# Reading a minibinder's interface with ribosome recycling factor

The target is ribosome recycling factor from Gammaproteobacteria: MKGQSEDKHIIHLPSLIHRIGGDNVKKAKLIAKENGCELKRVRRSRNWQVSGEPCAQRKLSDSLNFSEPEAFQYLIRKIDERLVIINENSESREEQLKKLVFENPNITLAELMAMTNCSIAEARLARFTADLL

The starting binder has 84 residues: SNLTISIMKTILKILYLKLKSEKEKWEKKESKYSDILLEAETNPGDPENQKKIKYYWKKYNKVSEKLEMLEALMEAVFVAWDGL

In silico complex, binder last:
């Protein structure tokens, strides 16, 4: 039941040991655990992954940057890139709908739903919000 | 009968818990071998570390296979339990 908020998110970290070195991987594993994340090897792979809720991954990235930003640069970049994509997708849907209504004042709710695969409630909210502007 | 179903559910729960305990034992081995690999991979130019990487990579992969099998069995047991 505790997984009904944001589900755990996996960020893939190809070539991690080559990018930051084994000593820094050891440090990063400890820092990840402290922030509610898990940095571990992908099964049957030389690649690594970090798993955790996006809010925990944000905290992890901040902790790495506070600790040794140059040593963890690759890891911080991979985390930040994925978190930006998550935020864009969640914000983008609502903003995408608002943009469509603004650019196409005569667009129907049916057209909005067909173009974005949104619910009727989401389409109505976007129309309502756009009219307020 | 309801008693028979109840007994079957209890047996499946016991089996699930035993599989979970075995999985946890193998997860400790997975973590151990992963840590040994990480240590050797920190200084990979050392010939002793290259020998360790070859040896423990095989062990790690076998543990990964075991864990995948245990997880599949646990899923099957849960599905059976849930279907009663």
């Amino acid at each position: 039941m505790k997984g009904q908020s944001e589900d755990k998110h996996i960020i893939h970290l190809p070539s991690l040991i080559h990018r930051i070195g084994g000593d820094n991987v050891k440090k990063a594993k400890l820092i990840a655990k402290e922030n509610g994340c898990e940095l571990k090897r992908v099964r049957r792979s030389r690649n690594w992954q970090v798993s955790g809720e996006p809010c925990a991954q944000r905290k992890l990235s901040d902790s790495l940057n506070f600790s040794e930003p140059e040593a963890f640069q690759y890891l911080i970049r991979k985390i930040d890139e994925r978190l930006v994509i998550i935020n864009e997708n969640s914000e983008s849907r609502e903003e995408q709908l608002k943009k469509l209504v603004f650019e196409n004042p005569n667009i129907t709710l049916a057209e909005l739903m067909a173009m974005t695969n949104c619910s009727i409630a989401e389409a109505r909210l976007a129309r309502f919000t756009a009219d307020l502007l | 009968s309801n008693l028979t179903i109840s007994i079957m559910k209890t047996i499946l729960k016991i089996l699930y818990l035993k599989l979970k305990s075995e999985k946890e034992k193998w997860e400790k081995k997975e973590s151990k071998y992963s840590d040994i690999l990480l240590e050797a991979e920190t200084n990979p130019g050392d010939p002793e570390n290259q020998k360790k990487i070859k040896y423990y990579w095989k062990k790690y992969n076998k543990v990964s296979e075991k864990l995948e099998m245990l997880e599949a069995l646990m899923e099957a047991v849960f599905v059976a339990w849930d279907g009663l």

The site is rich in positive charge. The binder's first helix lies against target Ile17, Val25, Lys26, Arg41 and Trp48, while its second follows the target loop from Arg43 to Arg46.

All structures and binding effects here are computed, and none has been tested experimentally. Each trial makes replacements in the baseline, the best binder so far.

## Trial 1

What happens with aspartate in place of Ser34 and methionine in place of Trp57? Ser34 hydrogen-bonds to target Arg41, and Trp57 rests against target Ser45 and Arg46.

Prediction: The variant is expected to be a weaker binder. It cannot be placed reliably on the target, and neither replacement can be singled out.

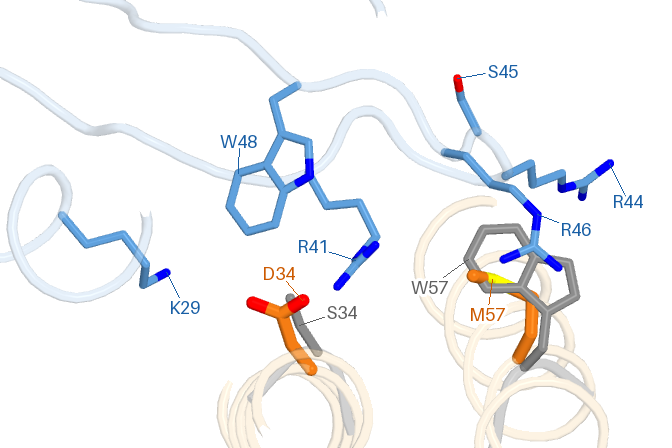
Aspartate in place of Ser34 and methionine in place of Trp57, overlaid on the baseline pose near target Arg41, Ser45 and Arg46, with old side chains gray, new ones orange and target residues blue. Dashes in these pictures mark polar contacts in a single prediction; the text goes by what most predictions agree on, which may be fewer bonds.

## Trial 2

How does the first helix take proline in place of Glu30 and glutamine in place of Leu37? Glu30 forms a salt bridge with target Arg43, and Leu37 touches target Arg41.

Prediction: Binding is predicted to diminish sharply. No dependable pose emerges. Proline may distort the helix, though its effect is not isolated.

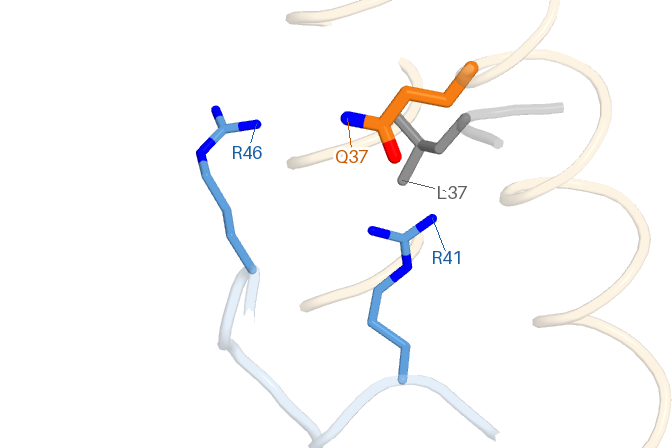
Glutamine in place of Leu37, overlaid on the baseline pose beside target Arg41 and Arg46.

## Trial 3

What does valine in place of Phe78 do? This second-helix phenylalanine has no consistent target contact.

Prediction: The replacement is predicted to boost binding and joins the baseline. Val78 nestles against target Arg124, Leu125 and Phe128. Binder Val79 also reaches Arg124, and binder Trp81 meets target Arg127 and Asp131. The smaller side chain may let the helices approach more closely.

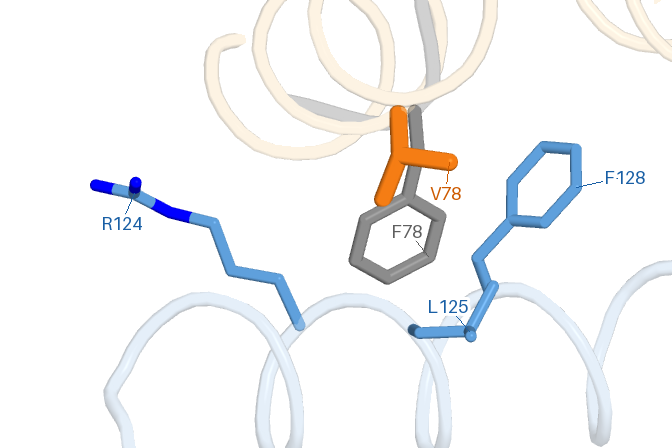
Valine in place of Phe78 near target Arg124, Leu125 and Phe128, with the earlier binder overlaid on the new pose.

## Trial 4

What follows from methionine in place of Ala76, another second-helix residue without a consistent target contact?

Prediction: Expected binding is essentially unchanged, and the baseline keeps alanine. Methionine finds no lasting partner either, which probably explains the result.

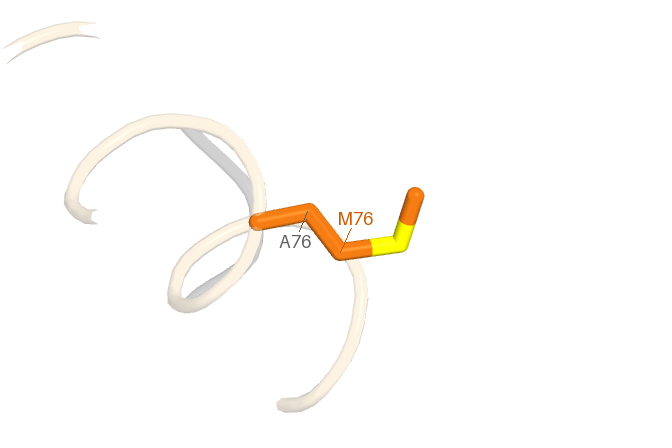
Methionine in place of Ala76, with no target residue near enough to show.

## Trial 5

How do tyrosine in place of Asp35 and arginine in place of Trp81 fare? Asp35 pairs with target Lys29, while Trp81 lies against target Arg127, Phe128 and Asp131.

Prediction: A much weaker binder is expected. Neither new residue holds a contact, and binder Lys13 loses its salt bridge to target Asp131. Lost charge pairing, lost aromatic packing or both could be responsible.

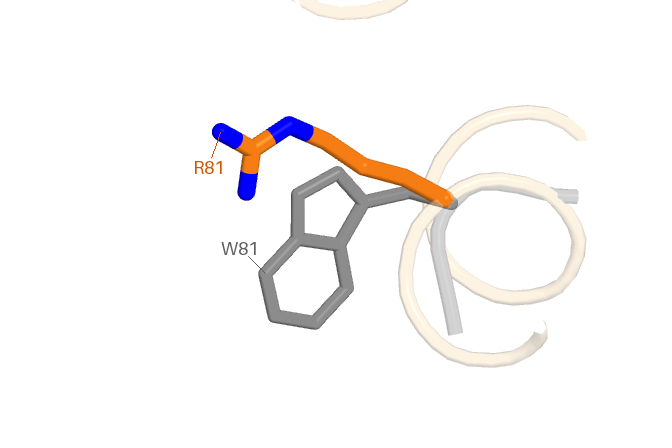
Arginine in place of Trp81, with the earlier binder overlaid on the new pose and no target residue near enough to show.

## Trial 6

What is the effect of phenylalanine in place of Trp57, which now touches target Arg44, Ser45 and Arg46?

Prediction: This variant is expected to be a stronger binder and becomes the baseline. Phe57 keeps all three contacts, while binder Tyr60 gains hydrogen bonds to the backbone of target Arg41 and Val42. A smaller ring may let its neighbors settle against the target.

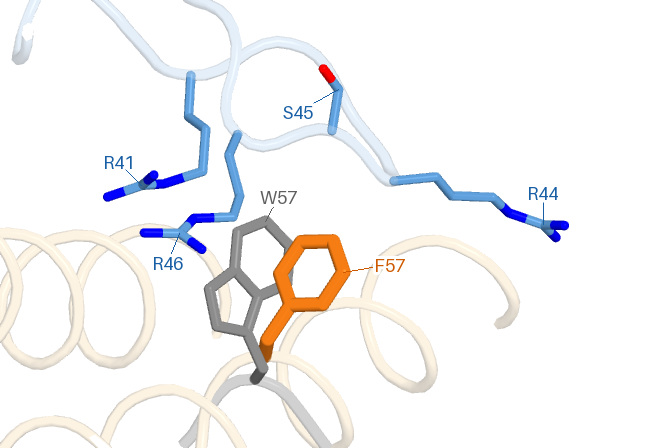
Phenylalanine in place of Trp57, beside target Arg44, Ser45 and Arg46.

## Trial 7

What comes of leucine in place of Tyr16 and glutamine in place of Ser34? Tyr16 contacts target Phe128 and Leu132, and Ser34 hydrogen-bonds to target Arg41.

Prediction: The pair is predicted to diminish binding greatly. Leu16 loses touch with the target, and Gln34 only grazes target Lys29, Lys40 and Arg41. Binder Lys13 also releases target Asp131. Either disturbed patch could account for the decline.

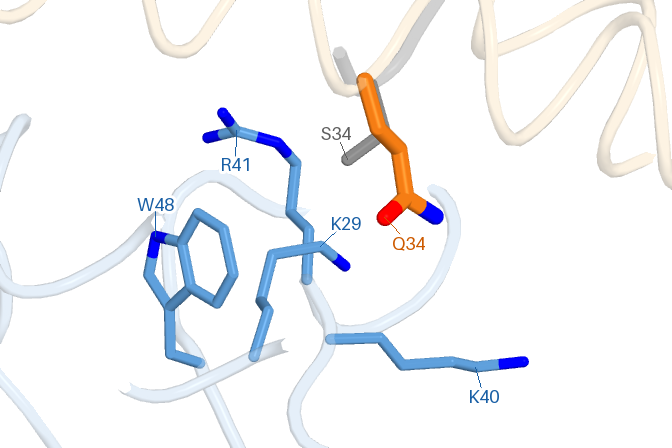
Glutamine in place of Ser34, near target Lys29, Lys40 and Arg41.

## Trial 8

How does threonine in place of Glu71 affect binding? The glutamate forms a salt bridge with target Arg43.

Prediction: The design is expected to be a weaker binder. Thr71 merely brushes Arg43. Binder Glu27 picks up a salt bridge to that arginine, apparently without making up the loss.

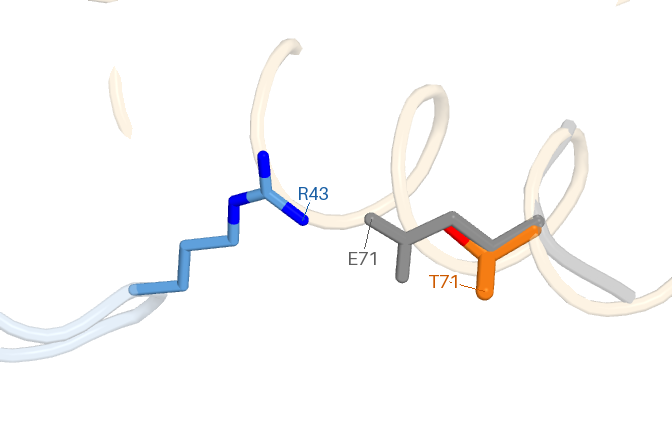
Threonine in place of Glu71, beside target Arg43.

## Trial 9

What happens with leucine in place of Glu41? This first-helix glutamate touches target Ile17 and forms salt bridges with target Arg41 and Arg46.

Prediction: Binding is predicted to diminish steeply. The bound arrangement is uncertain, but leucine's inability to pair with arginine is a plausible cause.

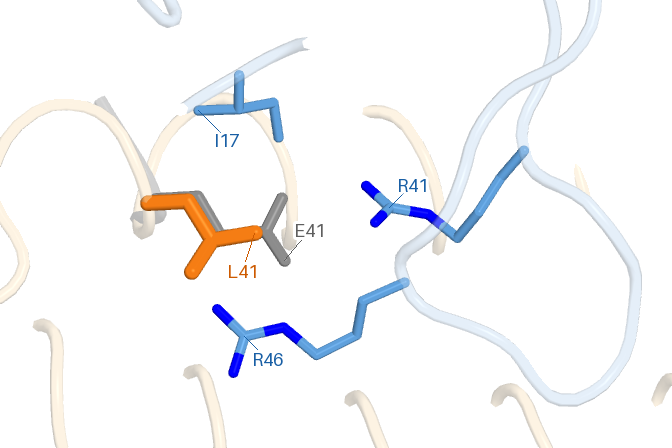
Leucine in place of Glu41, overlaid on the baseline pose near target Ile17, Arg41 and Arg46.

## Trial 10

What do isoleucine in place of Leu15 and aspartate in place of Ser34 do together? Leu15 has no regular target partner, while Ser34 hydrogen-bonds to target Arg41.

Prediction: They are predicted to diminish binding. Ile15 stays out of contact, and Asp34 forms salt bridges with target Lys29 and Arg41. Losses elsewhere, including binder Lys13's hydrogen bond to target Asp131, may outweigh these new pairs.

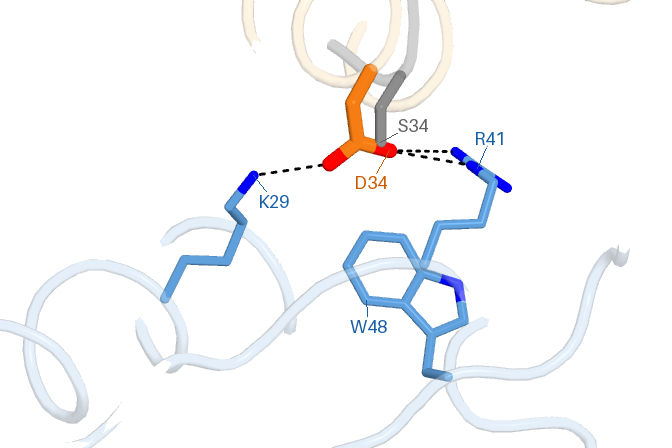
Aspartate in place of Ser34, near target Lys29, Arg41 and Trp48.

## Trial 11

How about tryptophan in place of Ser34 and tyrosine in place of Asp82? Ser34 bonds to target Arg41, and Asp82 forms salt bridges with target Arg124 and Arg127.

Prediction: The result is expected to be a far weaker binder. Its placement is unreliable, so crowding at position 34 and lost charge at 82 both remain possible causes.

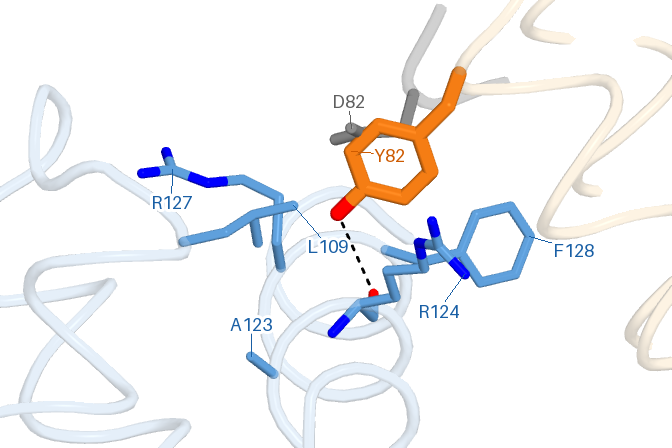
Tyrosine in place of Asp82, near target Arg124, Arg127 and Phe128.

## Trial 12

How does asparagine in place of Glu41 fare, given the glutamate's contacts with target Ile17, Arg41 and Arg46?

Prediction: A much weaker binder is expected, with no trustworthy pose. Together with the leucine result, this suggests that the position needs glutamate's charge, its reach or both.

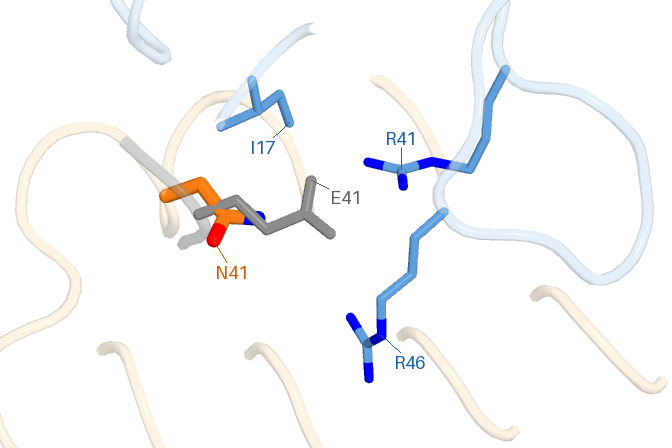
Asparagine in place of Glu41, near target Ile17, Arg41 and Arg46.

## Trial 13

What follows from isoleucine in place of Leu38, which sits among target Ile17, Val25, Lys26 and Trp48?

Prediction: The replacement is predicted to diminish binding sharply. Ile38 trades target Val25 for Gly22, binder Ser34 loses its hydrogen bonds to target Arg41, and binder Glu39 approaches the similarly charged target Asp23. Branching nearer the backbone may shift the helix.

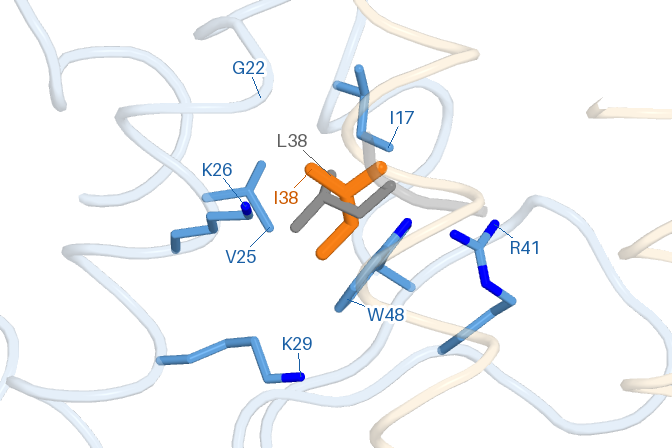
Isoleucine in place of Leu38, among target Ile17, Gly22, Val25, Lys26 and Trp48.

## Trial 14

What comes of serine in place of Tyr60 and phenylalanine in place of Glu75? Tyr60 lies against target Arg41 and Arg43 and hydrogen-bonds to the backbone of target Arg41 and Val42. Glu75 grazes target Ala121.

Prediction: The pair is predicted to boost binding, and both enter the baseline. Ser60 has no lasting contact, while Phe75 rests on Ala121. Binder Asn61 reaches target Arg44, though binder Ser34 loses its bonds to Arg41. Added nonpolar packing or extra room by the loop could explain the gain.

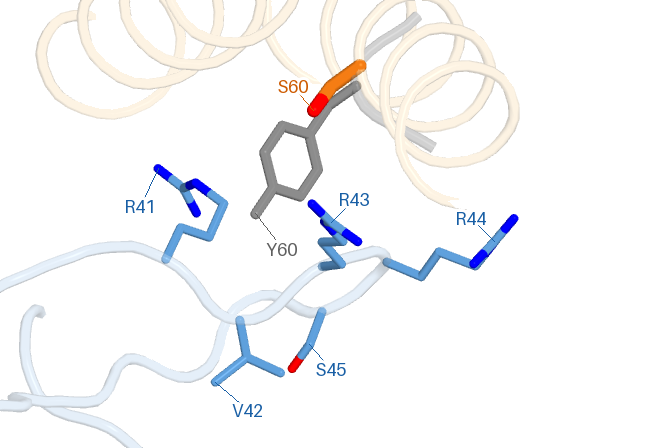
Serine in place of Tyr60, near target Arg41, Val42 and Arg43.

## Trial 15

What does isoleucine in place of Leu37 do where the leucine leans on target Arg41?

Prediction: The variant is expected to be a weaker binder. Ile37 still touches Arg41, but binder Leu38 loses target Ile17, and binder Phe57 loses target Arg44 and Ser45. The altered shape seems to disturb nearby packing.

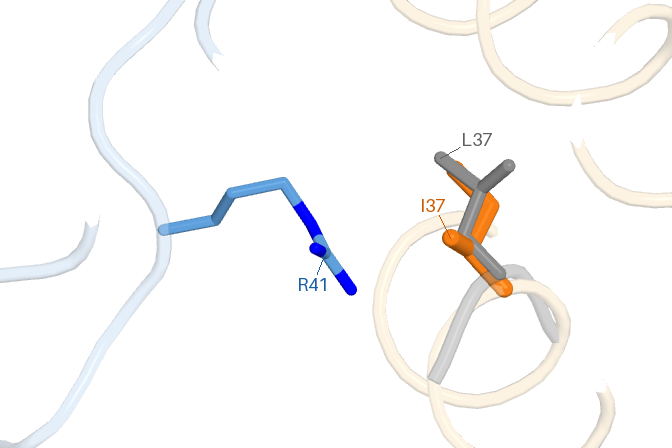
Isoleucine in place of Leu37, beside target Arg41.

## Trial 16

What is the effect of glutamine in place of Glu71, a salt-bridge partner of target Arg43?

Prediction: Binding is predicted to diminish. Gln71 holds no target contact. Glutamine is close to glutamate in size, so this result and the threonine trial point to charge as the useful feature.

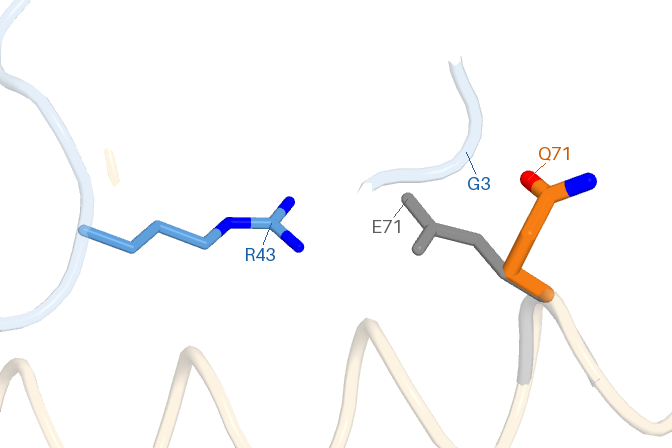
Glutamine in place of Glu71, with target Gly3 and Arg43.

## Trial 17

How does tryptophan in place of Leu38 fare? The leucine now contacts target Ile17, Gly22, Val25, Lys26 and Trp48.

Prediction: A far weaker binder is expected. No reliable pose is found, perhaps because the large ring cannot fit the space leucine fills.

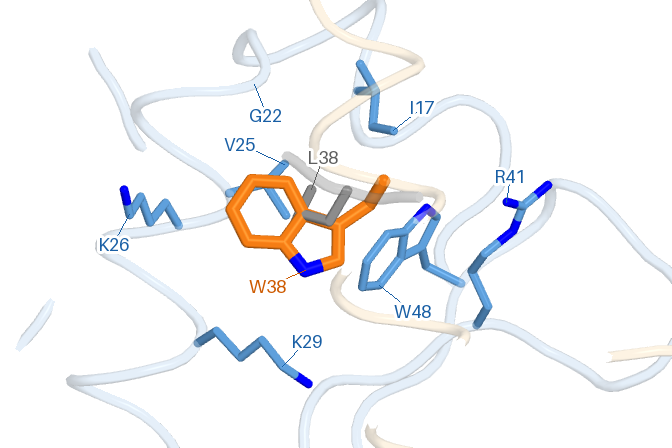
Tryptophan in place of Leu38, overlaid on the baseline pose among target Ile17, Val25, Lys26 and Trp48.

## The best design

The trial 14 design carries Phe57, Ser60, Phe75 and Val78, and is expected to be a much stronger binder than the starting design.

Its sequence is: SNLTISIMKTILKILYLKLKSEKEKWEKKESKYSDILLEAETNPGDPENQKKIKYYFKKSNKVSEKLEMLEALMFAVVVAWDGL

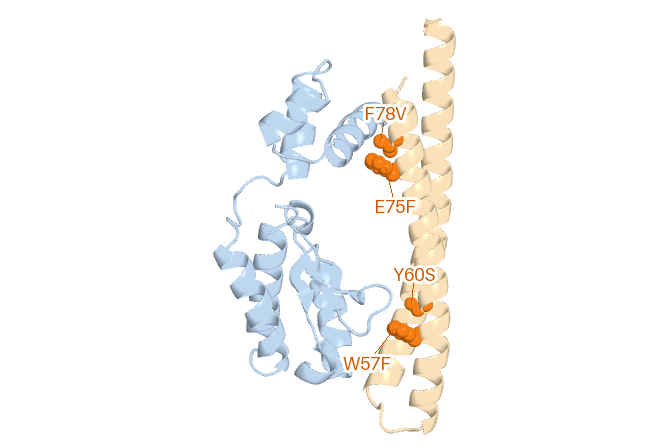
The final complex, with the target pale blue, the binder pale orange and side chains that differ from the start as orange spheres.

## What this target wants

The predictions favor acidic side chains facing the target's positive charges. The clearest cases are binder Glu41 against target Arg41 and binder Glu71 against target Arg43. Binder Glu30, Asp35, Glu39, Glu68 and Asp82 add salt bridges whose separate contributions are untested.

They also favor nonpolar side chains of the right shape: leucine at binder positions 37 and 38, phenylalanine at 57 against the loop, and compact valine at 78 against target Leu125 and Phe128. Binder Lys13, Tyr16 and Trp81 also gather around Phe128. Ser60 and Phe75 are supported only as a pair.

The predictions argue against neutralizing binder position 41 or 71, putting isoleucine at 37 or 38, or putting tryptophan at 38. Every variant replacing Ser34 also fares worse, though always alongside another replacement. Extra salt bridges or hydrogen bonds do not by themselves ensure stronger predicted binding, so each should be weighed against the packing around it.